# Substitutions in a nanobody against a Paenibacillaceae GIY-YIG domain-containing protein

Target, a GIY-YIG domain-containing protein from Paenibacillaceae: MDSIQFHELFDDFGLVPSYDKPAVKAYCKEQRGKRGVYAMFDQNFQCLYVGCSIDLKGRLDDHLYCNKLKGHQGEVLFVGVRYVEELDVIERKYIRELNPKLNTFRYNY

Starting nanobody, numbered sequentially along the chain: QVQLQESGGGLVQAGGSLRLSCAASGNTSKVNIMGWYRQAPGKEREFVAAIDRGGSTNYADSVKGRFTISRDNAKNTVYLQMNSLKPEDTAVYYCASVNLDYWGQGTQVTVSS

A model of the two together, with the target as the first chain:
């Protein structure tokens, strides 16, 4: 009960080693047509980034397949997704709760 | 609720092998990613290996080539085969259901020189 309650935060939580491009591509393909909030974690469960998109496949492709995570894409091991309509509200909540290290400019505004 | 029970720990000489097991019971229908973490005295818990339901695996750099994670989905059991053991592998090894944040009680592995 001391850790983040992942089973309450995410609808889908995948093992997505960023260096394994076939695995990344397969995971992103499963997000086709879905919208929501996502979070990316390293092997020690440190939250690296939280974002949202109306197109989860395209956004995750950009981060992981196209290497657009500020040079940290190689650290990603786990990806969690919450399927929601209220993107901004839920994204802000998750940024506050998970304290992602790459999202330093998102809260207090 | 999921209960995780580790077994297979013990004392082994450097260069030796051990096989850890982790049996999951309870409401296991949503168990997907299973993993092994370890914690040595005075150190923070560290990642060792993970495996998903489809059999895709990942390993910490320090154990690649020496440790193999596998699973038997019919038995809800995950295994860690540890070969070429070194004294720095000495730790309590924890099984986890990573996507559900459930943890076992841990099993001691001690590797002597």
């Amino acid at each position: 009960m001391d850790s983040i309650q992942f089973h309450e935060l995410f609808d889908d939580f995948g093992l997505v080693p960023s260096y394994d491009k076939p695995a990344v591509k397969a995971y992103c393909k499963e997000q086709r047509g879905k919208r929501g909030v996502y979070a990316m974690f390293d092997q020690n469960f440190q939250c690296l980034y939280v974002g949202c998109s109306i197109d989860l496949k395209g956004r995750l492709d950009d981060h992981l397949y196209c290497n657009k995570l500020k040079g940290h894409q190689g650290e990603v091991l786990f990806v969690g997704v919450r399927y929601v309509e209220e993107l901004d509200v839920i994204e802000r909540k998750y940024i506050r709760e998970l304290n992602p290290k790459l999202n330093t400019f998102r809260y207090n505004y | 609720q999921v209960q995780l029970q580790e077994s297979g720990g013990g004392l082994v000489q450097a260069g030796g092998s051990l096989r850890l097991s982790c049996a999951a019971s309870g409401n296991t229908s949503k168990v997907n990613i299973m993993g092994w973490y370890r914690q040595a005295p005075g150190k923070e818990r560290e990642f060792v290996a993970a495996i998903d339901r489809g059999g895709s695996t990942n390993y910490a750099d320090s154990v690649k080539g020496r440790f193999t994670i596998s699973r038997d989905n019919a038995k809800n059991t995950v295994y860690l085969q540890m070969n070429s053991l070194k004294p720095e592998d000495t730790a309590v090894y924890y099984c986890a259901s990573v996507n559900l944040d459930y943890w076992g009680q841990g099993t001691q592995v001690t590797v002597s020189s």

All structures and binding outcomes here were computed, and none came from an assay.

## Round 1: N99E

The N99E variant was predicted to gain affinity over the starting nanobody. In CDR3, Asn99 had packed against the target's Phe13. Glu99 kept that contact and added backbone-to-backbone hydrogen bonds with the target's helical Phe6 and His7, while the binder's Trp103 met target Phe45. Since the new bonds used the main chain, the benefit may have come from loop positioning more than charge. This variant became the parent.

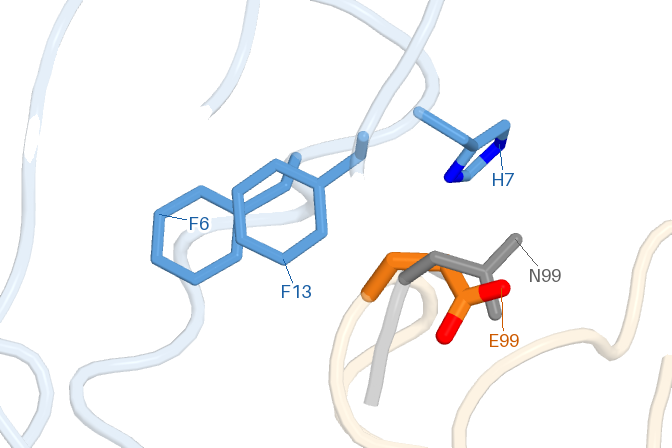
N99E beside target Phe6, His7 and Phe13, with the old side chain gray, the new one orange and target residues blue. The close-ups each come from a single predicted structure, whose polar contacts are dashed; the text counts only contacts that most of the models share.

## Round 2: I33S

After I33S, predicted affinity fell far below the parent's. Ile33, in CDR1, had rested on the target's strand residues Phe13, Gly14, Leu15 and Phe78. With serine, no reliable binding arrangement emerged. A small polar side chain probably could not cover this hydrophobic patch, and Ile33 stayed.

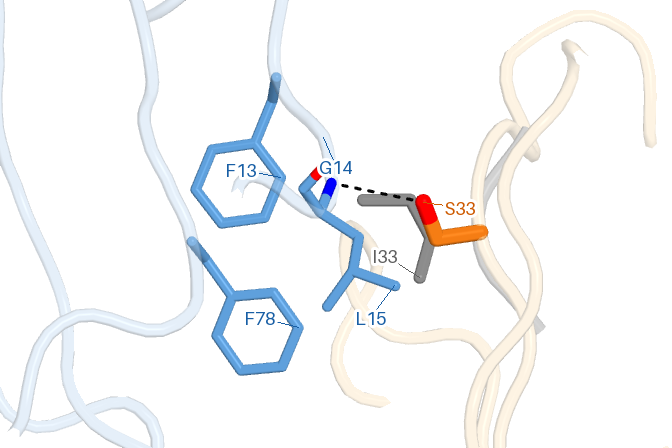
I33S with target Phe13, Gly14, Leu15 and Phe78.

## Round 3: A50L

A50L reduced predicted binding relative to the parent. Ala50, in CDR2, had touched only Leu15 of the target. Leucine also reached target Leu77 and Phe78, and the binder's Glu99 picked up a backbone hydrogen bond to target His7. The added contacts did not explain the loss, though extra bulk may have crowded a close fit. Alanine was retained.

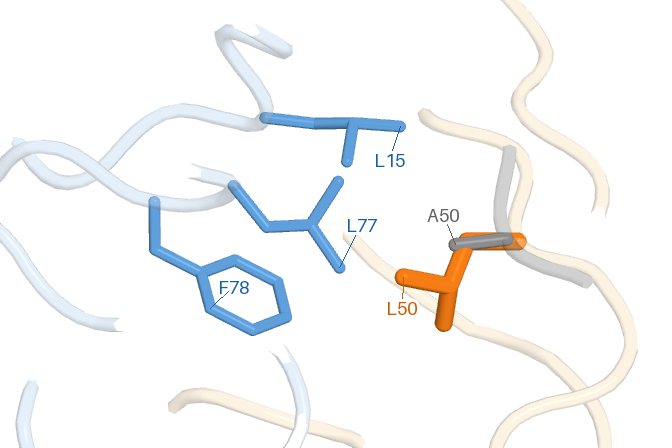
A50L with target Leu15, Leu77 and Phe78.

## Round 4: I33A

For I33A, predicted binding moved sharply downward. As with serine, the model could not place the binder confidently once Ile33 no longer covered target Phe13, Gly14, Leu15 and Phe78. Alanine is nonpolar, so the two results together pointed to lost hydrophobic bulk as the shared cause. The parent was unchanged.

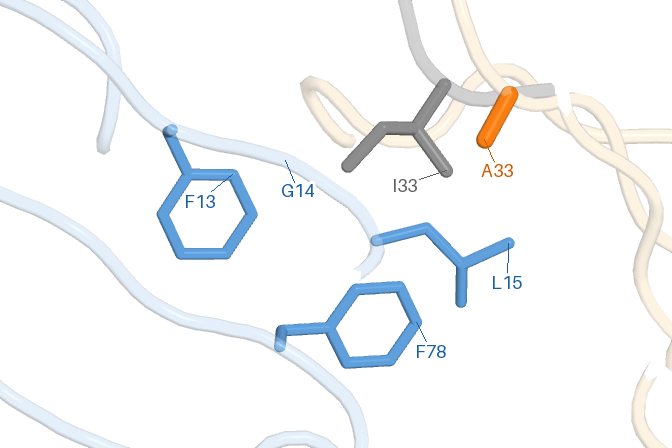
I33A with target Phe13, Gly14, Leu15 and Phe78.

## Round 5: A50W

A50W was predicted to be strongly affinity-reducing. Where CDR2's Ala50 had fitted against target Leu15, tryptophan yielded no dependable model of the complex. The penalty had grown with size from leucine to tryptophan, suggesting little spare room against this target strand. Ala50 remained.

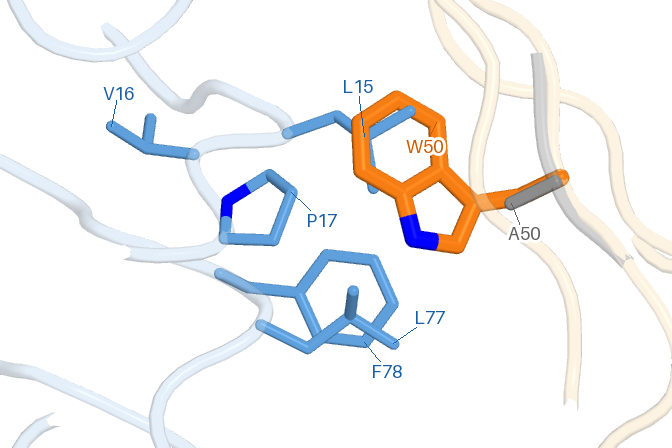
A50W laid onto the parent's pose, with target Leu15, Val16, Pro17, Leu77 and Phe78.

## Round 6: V98L

The V98L variant lost much of the parent's predicted affinity. Leucine at this CDR3 position packed against target Phe45 and Phe78, just as valine had, but the binder's Trp103 lost its contact with Phe45. The longer, differently branched side chain may have disturbed the fit around those rings. Val98 was kept.

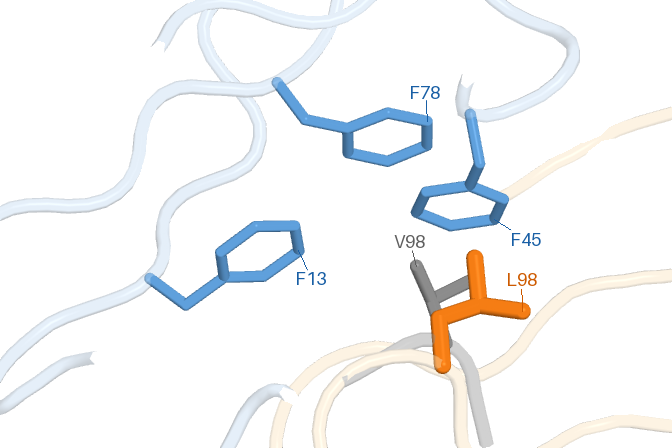
V98L with target Phe13, Phe45 and Phe78.

## Round 7: E99V

After E99V, the binder showed lower predicted affinity than the parent. Valine still touched target Phe13, but the backbone hydrogen bonds to Phe6 and His7 disappeared. A new contact between the binder's Asn58 and target Leu15 did not compensate. Valine's branching next to the main chain may have disfavored the loop shape those bonds required, and Glu99 stayed.

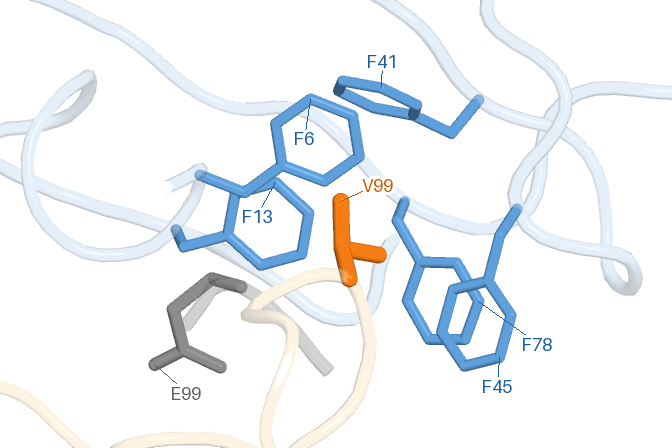
E99V, with the parent laid onto the new pose, near target Phe6, Phe13, Phe41, Phe45 and Phe78.

## Round 8: Y102R

Y102R did essentially nothing to predicted binding. Neither tyrosine nor arginine at this CDR3 position held a steady contact with the target, which probably explained why so different a side chain was tolerated. The substitution was not carried forward.

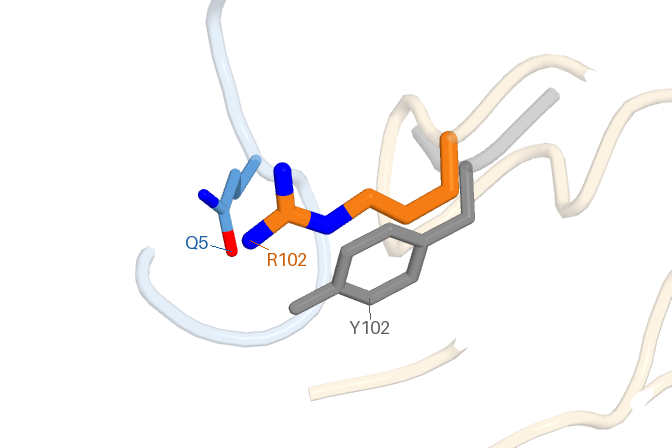
Y102R near target Gln5.

## Round 9: E99W

With E99W, the direction of predicted binding was downward. Tryptophan packed against target His7, Asp11 and Phe13 and kept the backbone bond to His7, but lost the one to Phe6. As with valine, weaker main-chain pairing was a plausible cause, and broader side-chain packing did not make up for it. The parent kept Glu99.

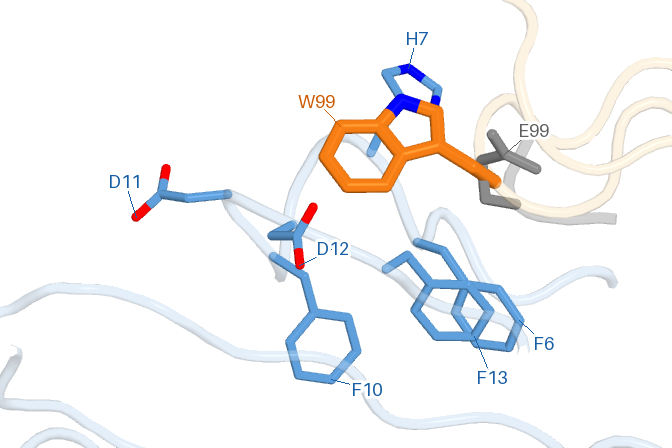
E99W with target Phe6, His7, Phe10, Asp11, Asp12 and Phe13.

## Round 10: D101R

D101R was computed to be affinity-enhancing. Asp101, in CDR3, had touched only Ser3 near the target's N-terminus. Arginine kept that contact, packed against target Phe6 and hydrogen-bonded to the backbone of target Ile4. Its longer reach, its hydrogen bond or the removal of a negative charge could each have helped. This variant became the parent.

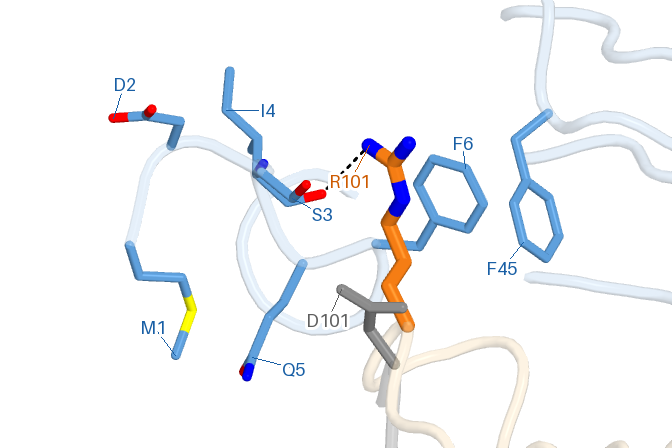
D101R with target Met1 through Phe6 and Phe45.

## Round 11: R101Y

The R101Y variant kept roughly the parent's predicted affinity. Tyrosine gave up arginine's hydrogen bond to target Ile4 and its contact with Phe6, packing instead against Ser3 and Phe45. The binder's Glu99 also gained a backbone hydrogen bond to target His7. The exchanges apparently balanced, and Arg101 stayed.

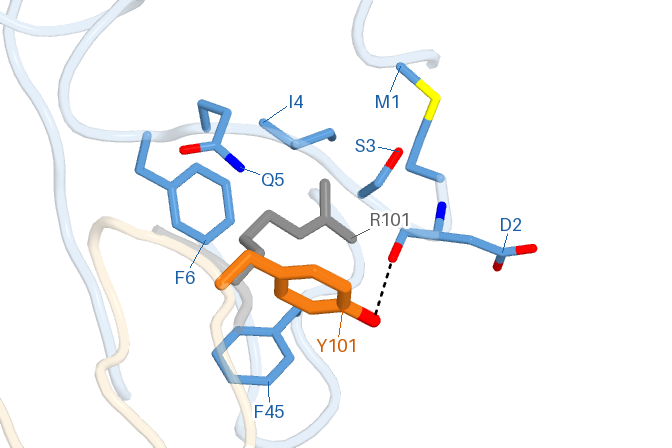
R101Y with target Met1 through Phe6 and Phe45.

## Round 12: R101L

After R101L, predicted affinity was about level with the parent's. Leucine lost the contacts with target Ser3 and Ile4 but lay against Phe6 and Phe45. That a purely hydrocarbon side chain did as well suggested that neither positive charge nor the hydrogen bond was essential. Arginine was retained.

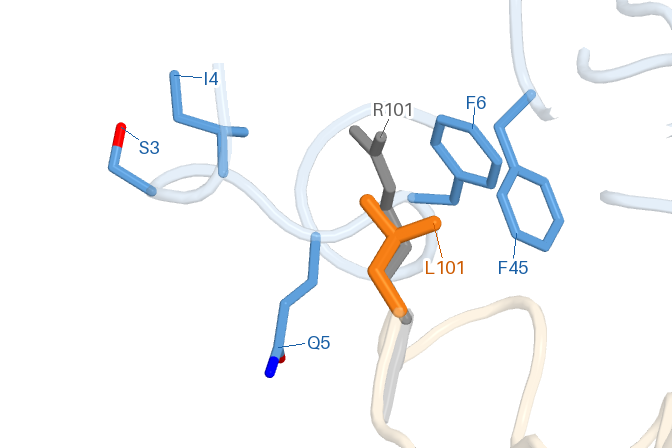
R101L with target Ser3 through Phe6 and Phe45.

## Round 13: R101K

R101K made practically no difference to predicted binding. Like leucine, lysine packed against target Phe6 and Phe45 without arginine's bond to Ile4. Every side chain that did well here reached at least one of these rings, suggesting that a sizeable carbon surface was what mattered. The parent was unchanged.

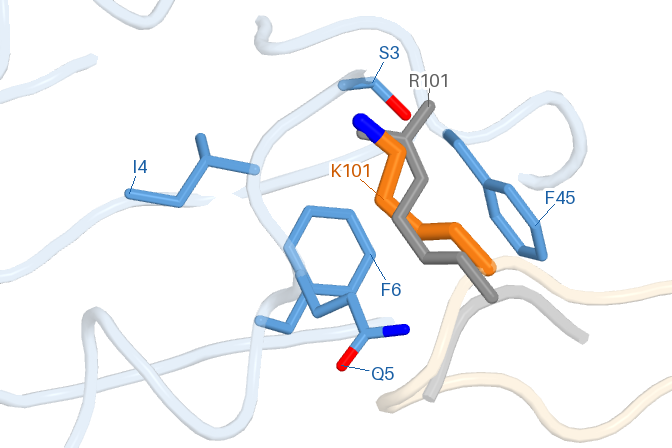
R101K with target Ser3 through Phe6 and Phe45.

## Round 14: S56T

For S56T, predicted binding moved upward. Ser56, in CDR2, had only grazed target Leu15, whereas threonine packed against both Leu15 and the loop residue Pro17. The binder's Asp52 also regained contact with Leu15, and its Val98 reached target Phe6. The added methyl group probably filled a small hydrophobic gap and helped seat the binder. This variant became the parent.

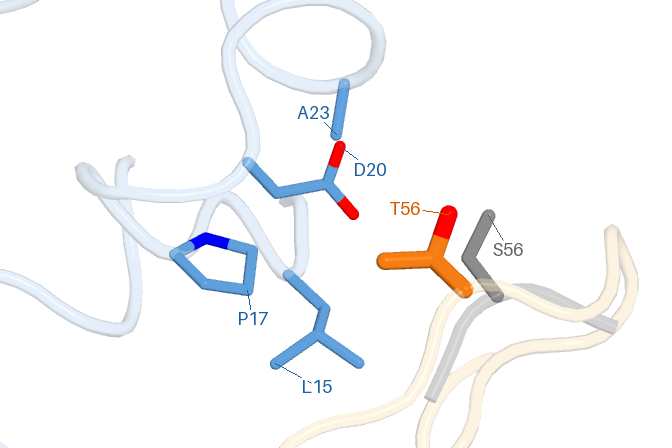
S56T with target Leu15, Pro17, Asp20 and Ala23.

## Round 15: N58M

N58M was affinity-reducing in the prediction. Asn58, in CDR2, had packed against target Pro17 and Leu77. Methionine kept both and added Tyr19, so the contacts offered no clear reason for the loss. Asn58 stayed.

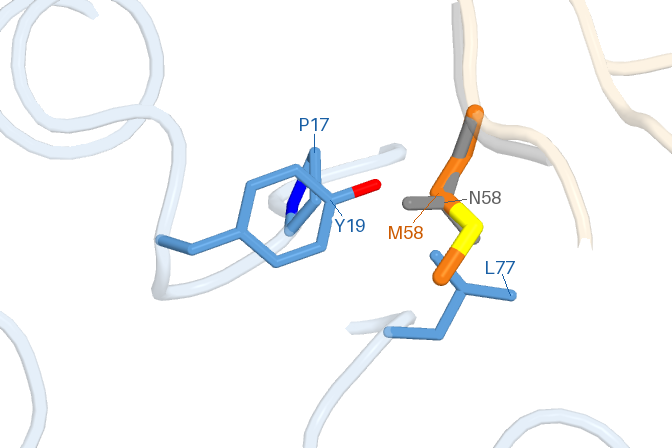
N58M with target Pro17, Tyr19 and Leu77.

## Round 16: L100Y

The L100Y variant held its predicted affinity near the parent's. Leucine and tyrosine at this CDR3 position both packed against target His7 alone, so the aromatic ring seemed to offer nothing extra. Leu100 was kept.

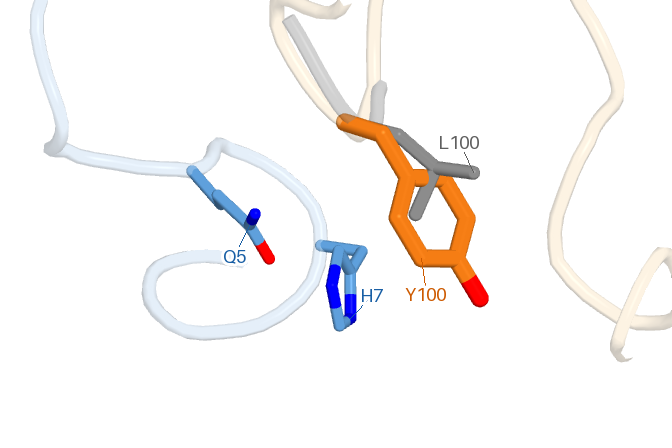
L100Y with target Gln5 and His7.

## Round 17: R101D

After R101D, which restored the starting residue, predicted affinity dropped below the parent's. In this parent, Arg101 had packed against target Asp2, Gln5, Phe6 and Phe45 and bonded to the Ile4 backbone. Aspartate made only a hydrogen bond to target Ser3, and the binder's Lys30 lost contact with target His7. This supported the inference that a short acidic side chain served the nearby aromatic surface poorly. Arg101 remained.

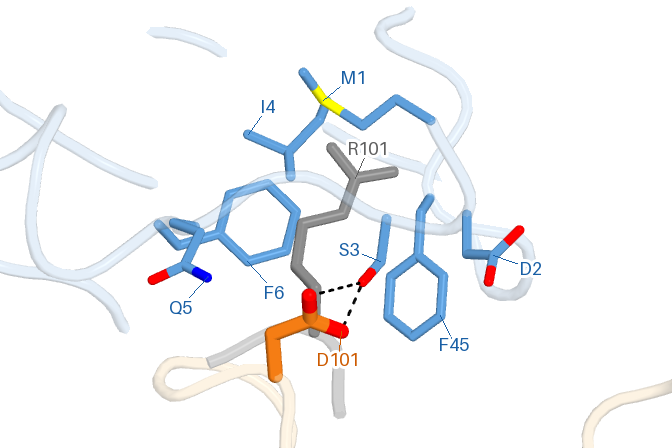
R101D with target Met1 through Phe6 and Phe45.

## The best design

The best design combined N99E, D101R and S56T. It was predicted to bind far better than the starting nanobody, and its interface was modelled with confidence.

Final sequence: QVQLQESGGGLVQAGGSLRLSCAASGNTSKVNIMGWYRQAPGKEREFVAAIDRGGTTNYADSVKGRFTISRDNAKNTVYLQMNSLKPEDTAVYYCASVELRYWGQGTQVTVSS

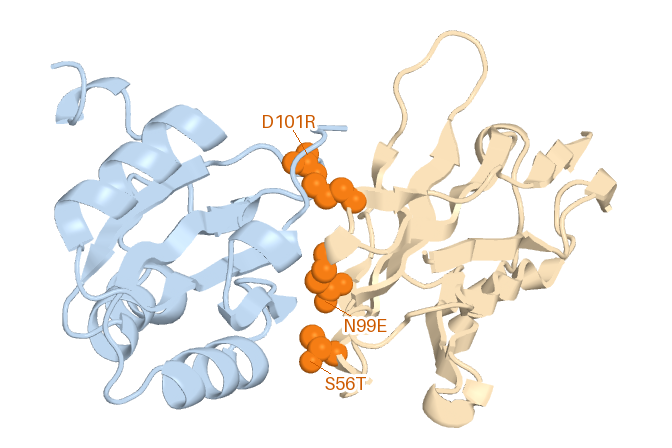
The final complex, with the target pale blue, the binder pale orange and side chains that differ from the start as orange spheres.

## What the predictions favored for this target

The predictions favored a closely fitted hydrophobic center over the target's Phe13, Leu15, Phe45 and Phe78. On the binder, that meant the bulk of isoleucine at 33, a small alanine at 50 and a compact valine at 98. Framework residues supported the site, although they were never varied: Tyr37 bonded to the backbone of target Gln43, Phe47 lay against Gln43 and Leu77, and Trp103 met Phe45.

Around that center, the models preferred glutamate at binder position 99, with its backbone paired to target Phe6 and His7. Position 101 called for a side chain able to reach target Phe6 or Phe45, and arginine, lysine, leucine and tyrosine served about equally. Threonine at 56 and asparagine at 58 suited the surface around target Pro17. Positions 100 and 102 tolerated the one substitution tried at each.

The predictions argued most strongly against shrinking residue 33, placing tryptophan at 50 or lengthening 98 to leucine. They also disfavored aspartate at 101 and valine or tryptophan at 99. Touching more of the target was not enough: leucine at 50, methionine at 58 and tryptophan at 99 all packed more widely, yet lowered predicted affinity.